# Reading a minibinder's interface with FKBP11

The starting design is a 93-residue minibinder that lays its β-strands against the FKBP-type domain of human FKBP11, a peptidyl-prolyl cis-trans isomerase. All structures and binding effects described here are computed; none is measured in a laboratory.

Target sequence: GDTLHIHYTGSLVDGRIIDTSLTRDPLVIELGQKQVIPGLEQSLLDMCVGEKRRAIIPSHLAYGKRGFPPSVPADAVVQYDVELIALI

Starting binder: QSNSMPLMIFNFKAKDGESVRVFINVRIEKDEDGKLYWQLQALIVLKDEDGNVLVQKNEDIKVPADDSELSDKAEKKIEKAAKKEVRKFLKQL

In silico complex, binder last:
Amino acid sequence: GDTLHIHYTGSLVDGRIIDTSLTRDPLVIELGQKQVIPGLEQSLLDMCVGEKRRAIIPSHLAYGKRGFPPSVPADAVVQYDVELIALI
Amino acid sequence: QSNSMPLMIFNFKAKDGESVRVFINVRIEKDEDGKLYWQLQALIVLKDEDGNVLVQKNEDIKVPADDSELSDKAEKKIEKAAKKEVRKFLKQL
């Protein structure tokens, strides 16, 4: 199976949180369906259930030149702390 | 094998060859008063013309439910809620 249940917290390198699932149910995604930014997808490909990982994602694999104001500025390097809860 | 919640997918055009796709996982729930609602996990993504994800946004949405059946009427209510969130998303871009 390639359906993942994950918890994540995305942040800027200065620690400011851009998004988190920790106050919600785990995010449910299917790998290969282009449901998340490329750097996050790449990080998820080789995770094991129960594994926690910190990914430092360059802007071209994250939100790029556009960013996503106000939370993600242009050209931002982002950090995603990810836990793989289930793989189905 | 997929044993996941019902998944709905909606596609919207954006500008300049970009598009928005919304992936919605749907679950029926009850509030503290026993009233039914659809709990939606909406993953909203902006894609370029080649389909690469440029922006992602995860939103929780609650939609009142008349019963536990994901009927055509329920799906239309969910689609309406999704469109509203997409409009907000596009304004933020």

The binder's second and third strands meet the target at D25 to V28 and at Q35. Its fourth strand and the preceding loop reach target K34 to I37, Y63, F68, Y8 and R24, while its C-terminal end rests on target F68.

## Around the target's K34–I37 loop

Step 1. Binder Q56, on the fourth strand, touches target V36 and I37 and hydrogen-bonds to the I37 backbone. What does the mutation Q56V do?

Prediction: The effect is strongly negative relative to the parent, meaning the best design so far, which stays unchanged. Valine keeps only the V36 contact, and its inability to form a side-chain hydrogen bond probably matters.

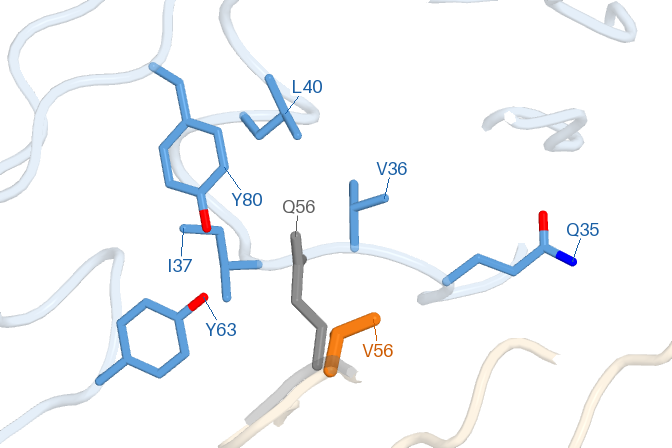
Q56V, with the old side chain gray, the new one orange, and target Q35, V36, I37, L40, Y63 and Y80 blue. Each close-up shows one of several predicted models, with close polar atoms joined by dashes; the description keeps to bonds found in a majority of the models.

Step 2. Binder G51, in a loop, grazes target K34. What follows from G51K?

Prediction: The effect is neutral, and the parent stays. K51 hydrogen-bonds to K34 through its own backbone, with no evident benefit.

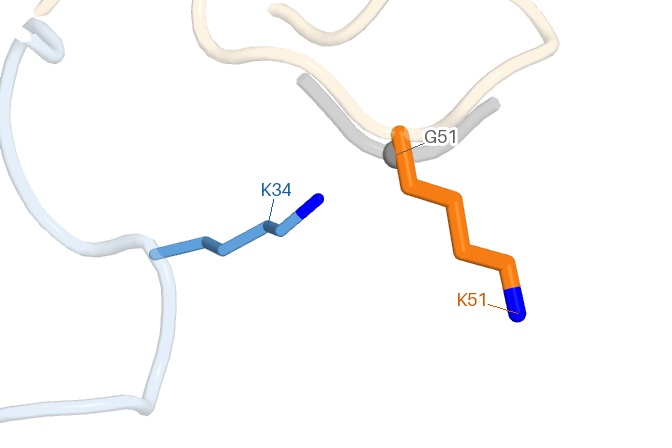
G51K beside target K34.

Step 3. Return to binder Q56 and its contacts with target V36 and I37. How does Q56I fare?

Prediction: A large negative effect rules it out. The binder has no reliable placement, but isoleucine, like valine, is branched and nonpolar, so the missing hydrogen bond is again a likely cause.

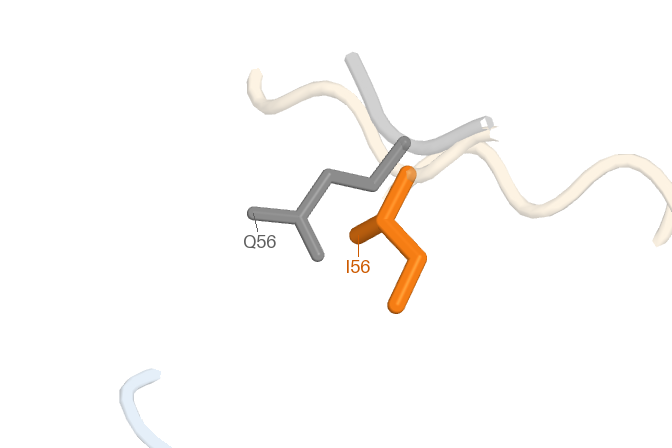
Q56I, with the old binder overlaid on the new pose and no target residue near enough to draw.

Step 4. Binder V53 sits in a loop against target K34, V36 and I37. What happens with V53D?

Prediction: The effect is strongly negative, and V53 stays. No dependable complex emerges. Aspartate could in principle pair with lysine, but burying its charge beside V36 and I37 is probably costly.

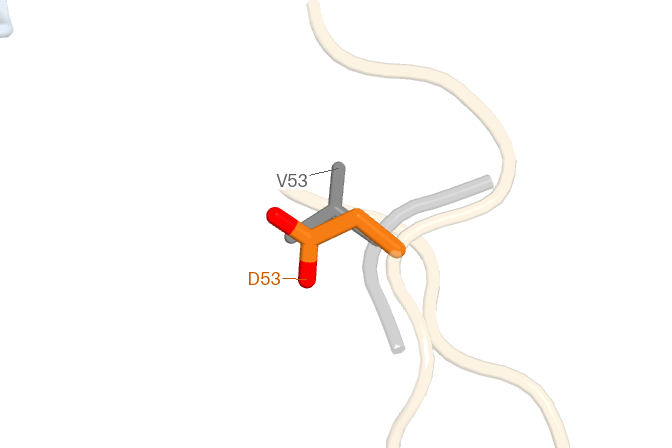
V53D, with the old binder overlaid on the new pose and no target residue in range.

Step 5. Binder V45, on the third strand, leans on target Q35. What about V45L?

Prediction: Here the effect is negative, so valine remains. Leucine still touches Q35, but binder R27 loses its salt bridge to target D25. The extra bulk may shift how the sheet sits.

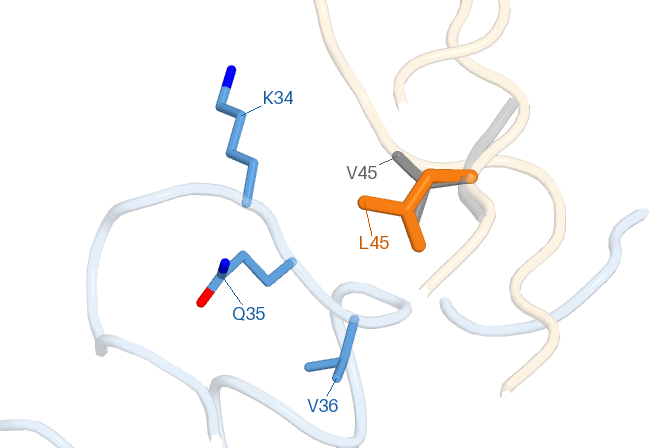
V45L with target K34, Q35 and V36.

Step 6. Back at binder V53, against target K34, V36 and I37, what does V53Y bring?

Prediction: It has a large negative effect and is dropped. The binding arrangement becomes uncertain. Taken with V53D, this suggests a site suited to a small, nonpolar side chain.

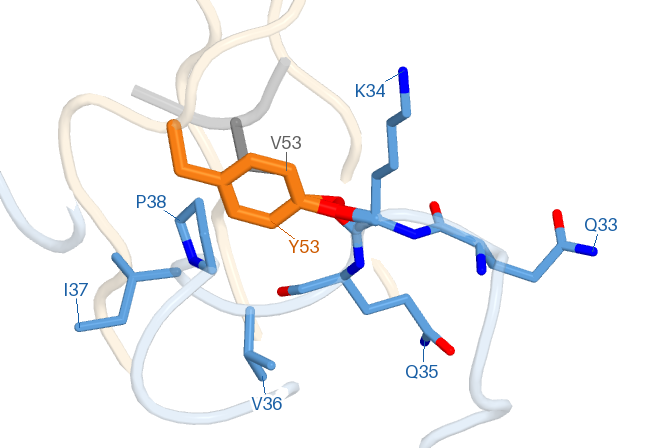
V53Y with target Q33, K34, Q35, V36, I37 and P38.

## The sheet, its margins and target F68

Step 7. Binder Q41, on the third strand, hydrogen-bonds to the backbone of target P26 and V28 and touches L27. Binder V45 meets target Q35, and the terminal L93 meets target F68. What do Q41W, V45W and L93Q do together?

Prediction: Their effect is strongly negative, and none is kept. The binder cannot be placed with confidence. Added bulk, lost hydrogen bonds and reduced nonpolar contact could each contribute.

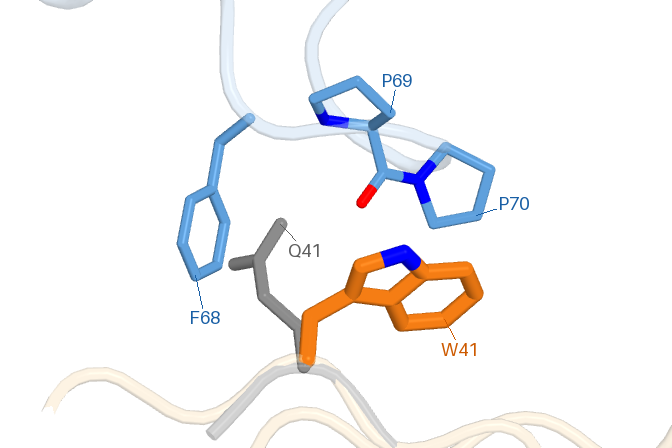
Q41W, with the old binder overlaid on the new pose, near target F68, P69 and P70.

Step 8. Binder D16 lies in a loop without lasting target contact. Does D16K matter?

Prediction: The effect is negative and large, so D16 stays. K16 makes no steady contact either, but binder K15 now lies near the like-charged target R66, and binder N25 and Q41 lose contacts with target V28. The cause appears indirect and remains unclear.

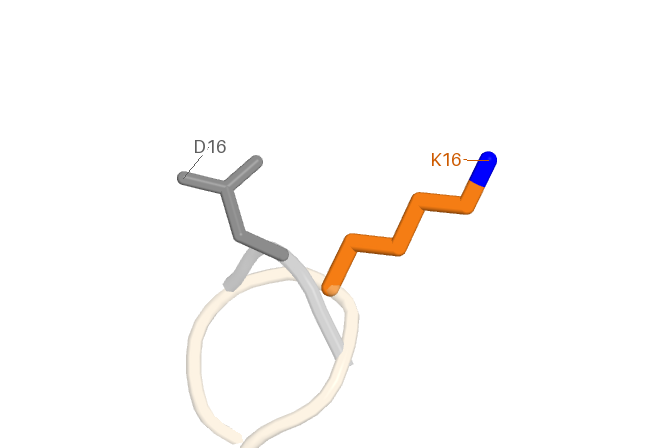
D16K, with no target residue near enough to draw.

Step 9. Binder V55, on the fourth strand, rests against target Y63 and F68. What comes of V55I?

Prediction: The effect is positive, and this design becomes the parent. I55 touches the same aromatic residues, and its extra carbon plausibly fills the space beside them better.

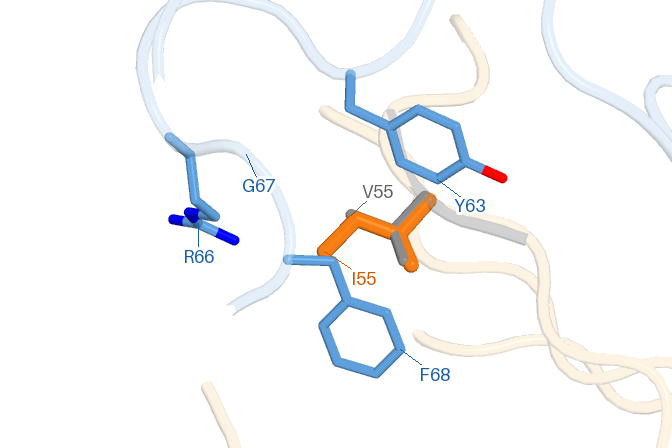
V55I with target Y63, R66, G67 and F68.

Step 10. Binder K73, in the helix, has no steady target partner. What does reversing its charge with K73E do?

Prediction: The effect is negligible, and the mutation is left behind. E73 also stays out of the interface, which probably explains the indifference.

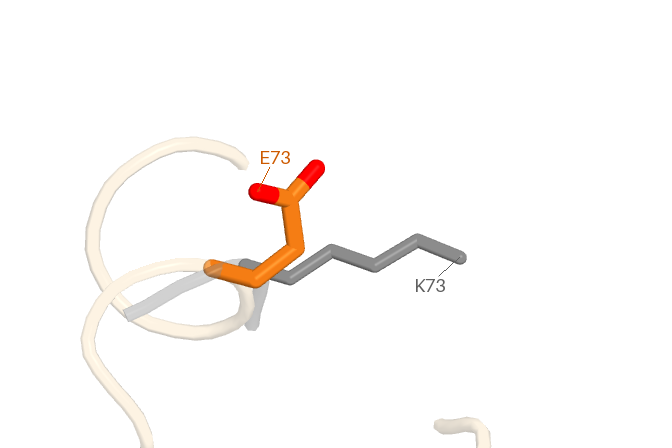
K73E, with no target residue in range.

## Along the binder's fourth strand

Step 11. Binder I55 touches target Y63 and F68. Binder N58 hydrogen-bonds to target Y8 and, through its backbone, to R24. In the helix, binder Q92 touches target F68 and bonds to the P69 backbone. How do I55V, N58E and Q92M fare together?

Prediction: The combined effect is strongly negative, and the parent stands. No trustworthy pose remains. I55V undoes an earlier gain, and the other mutations may disrupt hydrogen bonds, but their shares cannot be separated.

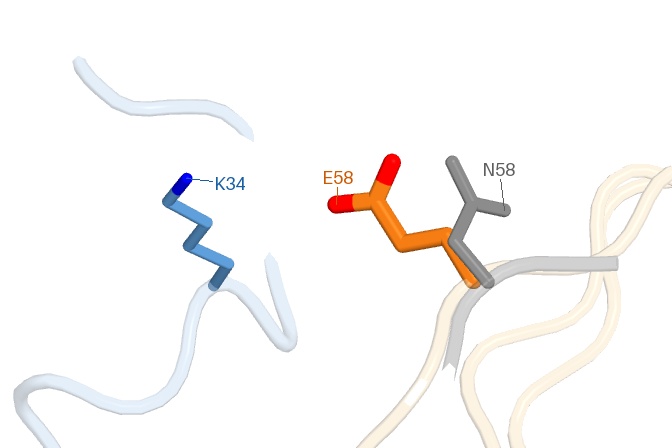
N58E, with the old binder overlaid on the new pose, near target K34.

Step 12. Binder D60 lies against target R24. What would D60F do?

Prediction: Its effect is strongly negative, so D60 remains. Phenylalanine touches both R24 and D25, yet a nonpolar ring probably suits this charged patch poorly, and it removes a negative charge beside the arginine.

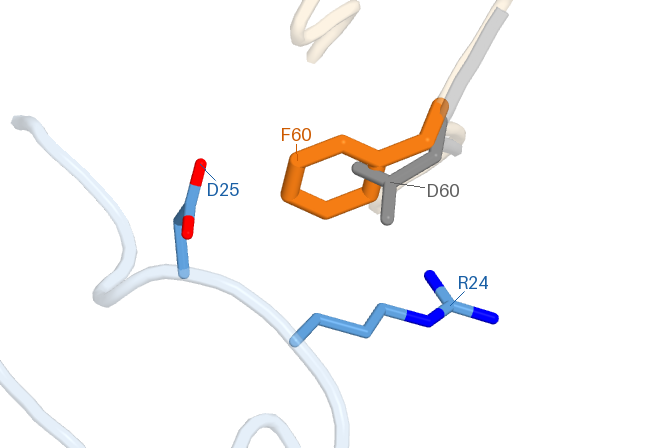
D60F with target R24 and D25.

Step 13. Binder L54 only brushes target I37, A62 and Y63. What does L54M change?

Prediction: The effect is neutral, and leucine stays. Methionine skims the same residues and seems an adequate substitute of similar size.

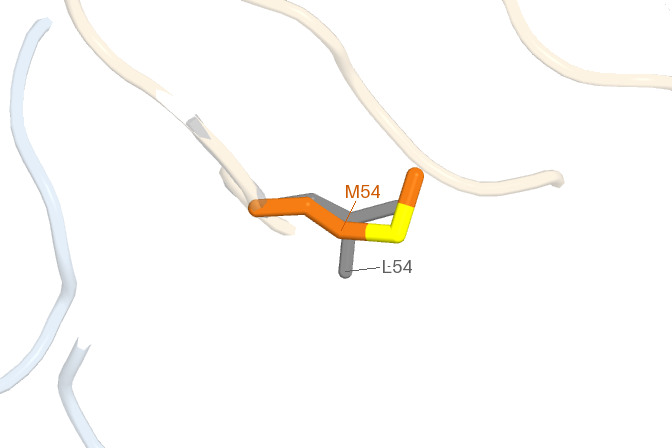
L54M, with no target residue near enough to draw.

## Across the face of the sheet

Step 14. Binder F23, on the second strand, lies against target Q35. What happens with F23T?

Prediction: There is essentially no effect, and the parent is retained. T23 hydrogen-bonds to Q35, perhaps making up for the lost ring contact.

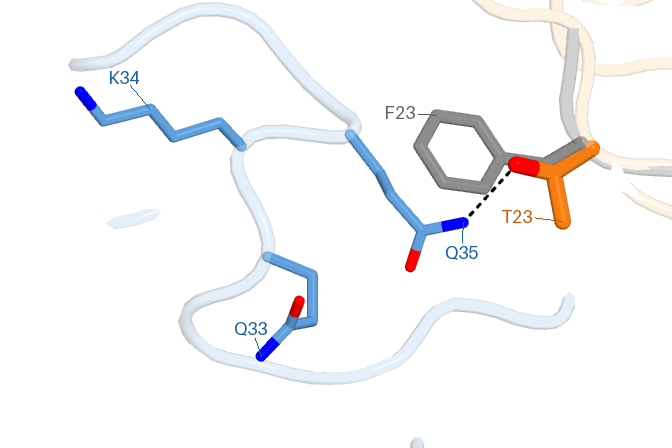
F23T with target Q33, K34 and Q35.

Step 15. Consider binder L54 again, at the fringe of target I37, A62 and Y63. What about L54V?

Prediction: The effect is negative, and the mutation is discarded. Valine makes the same faint contacts, so these do not explain the result. Its shorter, β-branched shape may support the local structure less well than leucine or methionine.

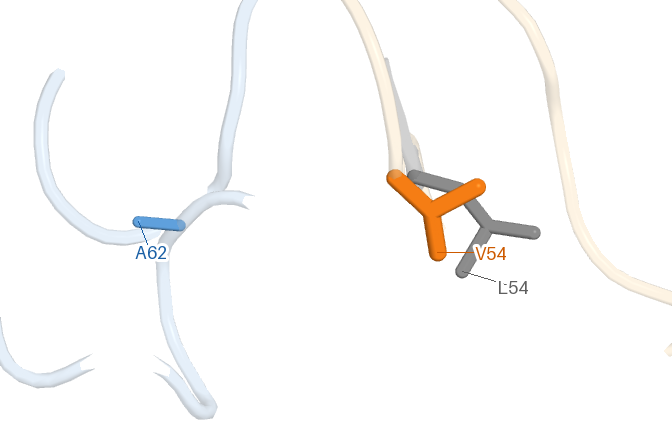
L54V beside target A62.

Step 16. Binder I9 and K15, on the first strand, and E29, on the second, lack steady target contacts in the parent. What do I9T, K15G and E29R do together?

Prediction: A slightly positive effect carries all three into the new parent. R29 forms a salt bridge with target D25, while T9 and G15 make no lasting contact. Binder D60 also gains a salt bridge to target R24. Better charge matching is a plausible reason, though no mutation is tested alone.

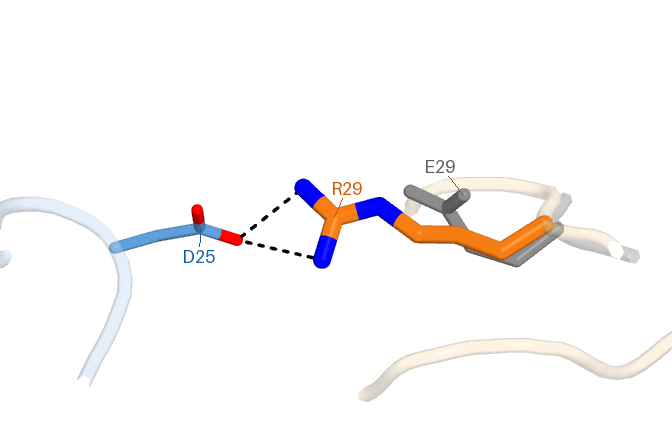
E29R beside target D25.

Step 17. Binder Q56 still touches target V36 and I37 and bonds to the I37 backbone, and now also to target Y80. What does Q56S do?

Prediction: The effect is slightly positive, and serine joins the parent. S56 touches V36 and hydrogen-bonds to the backbone of target Q35. Glutamine and serine can both bond to this loop, unlike valine and isoleucine, suggesting that polarity matters more than length.

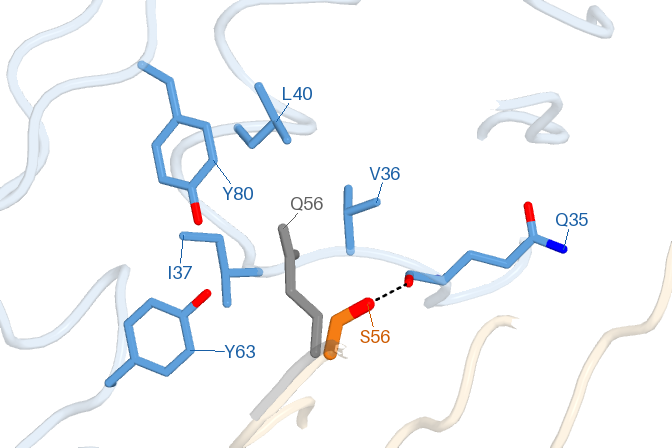
Q56S with target Q35, V36, I37, L40, Y63 and Y80.

Step 18. Binder N25, on the second strand, touches target V28 and hydrogen-bonds to its backbone. What follows from N25M?

Prediction: The effect is neutral, so N25 stays. Methionine keeps the contact but loses the bond. New contacts from the binder's N-terminus to target T3 and I88 may compensate.

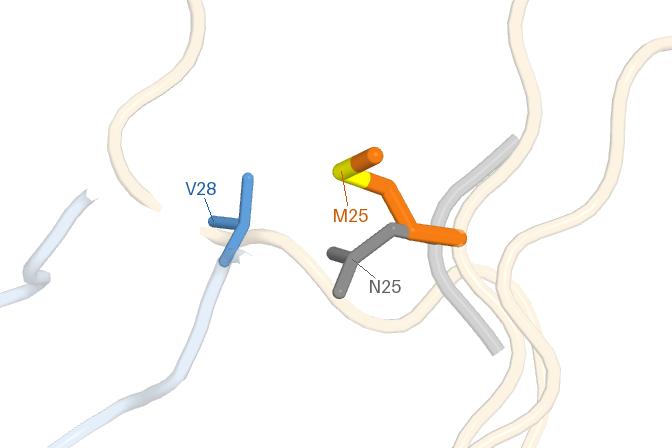
N25M beside target V28.

## The whole interface

The best design comes from step 17 and carries I9T, K15G, E29R, V55I and Q56S. Relative to the start, their predicted effect is strongly positive, and the interface is modelled with confidence.

Final binder: QSNSMPLMTFNFKAGDGESVRVFINVRIRKDEDGKLYWQLQALIVLKDEDGNVLISKNEDIKVPADDSELSDKAEKKIEKAAKKEVRKFLKQL

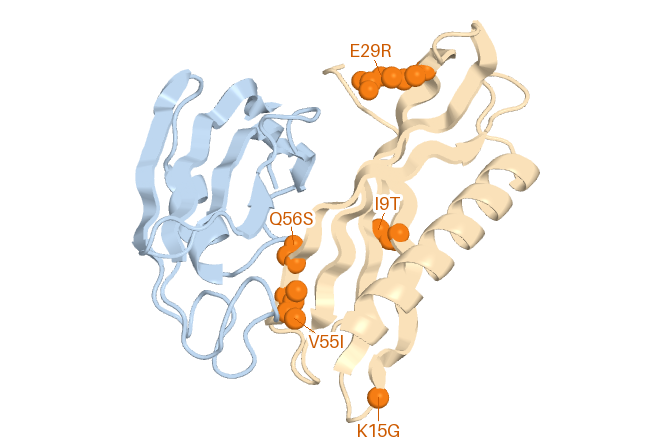
The final complex, with the target pale blue, the binder pale orange and side chains that differ from the start as orange spheres.

The predictions favor closely fitted nonpolar side chains: valine at binder position 53 against target K34, V36 and I37, and isoleucine at 55 against target Y63 and F68. At binder position 56 they favor a polar side chain that can reach the target loop's backbone. Around target R24 and D25, they appear to favor complementary charges, supplied by binder D60, R27 and R29, although R29 is tested only in combination.

Binder Q41, N58 and Q92 provide modelled hydrogen bonds that seem worth preserving, again on evidence from combined mutations. Binder positions 23 and 25 each tolerate a change of chemistry, and 54 accepts leucine or methionine. On the binder, the predictions argue against aspartate or tyrosine at 53, branched nonpolar residues at 56, extra bulk at 45, valine at 54, phenylalanine at 60 and, despite its lack of steady contact, lysine at 16.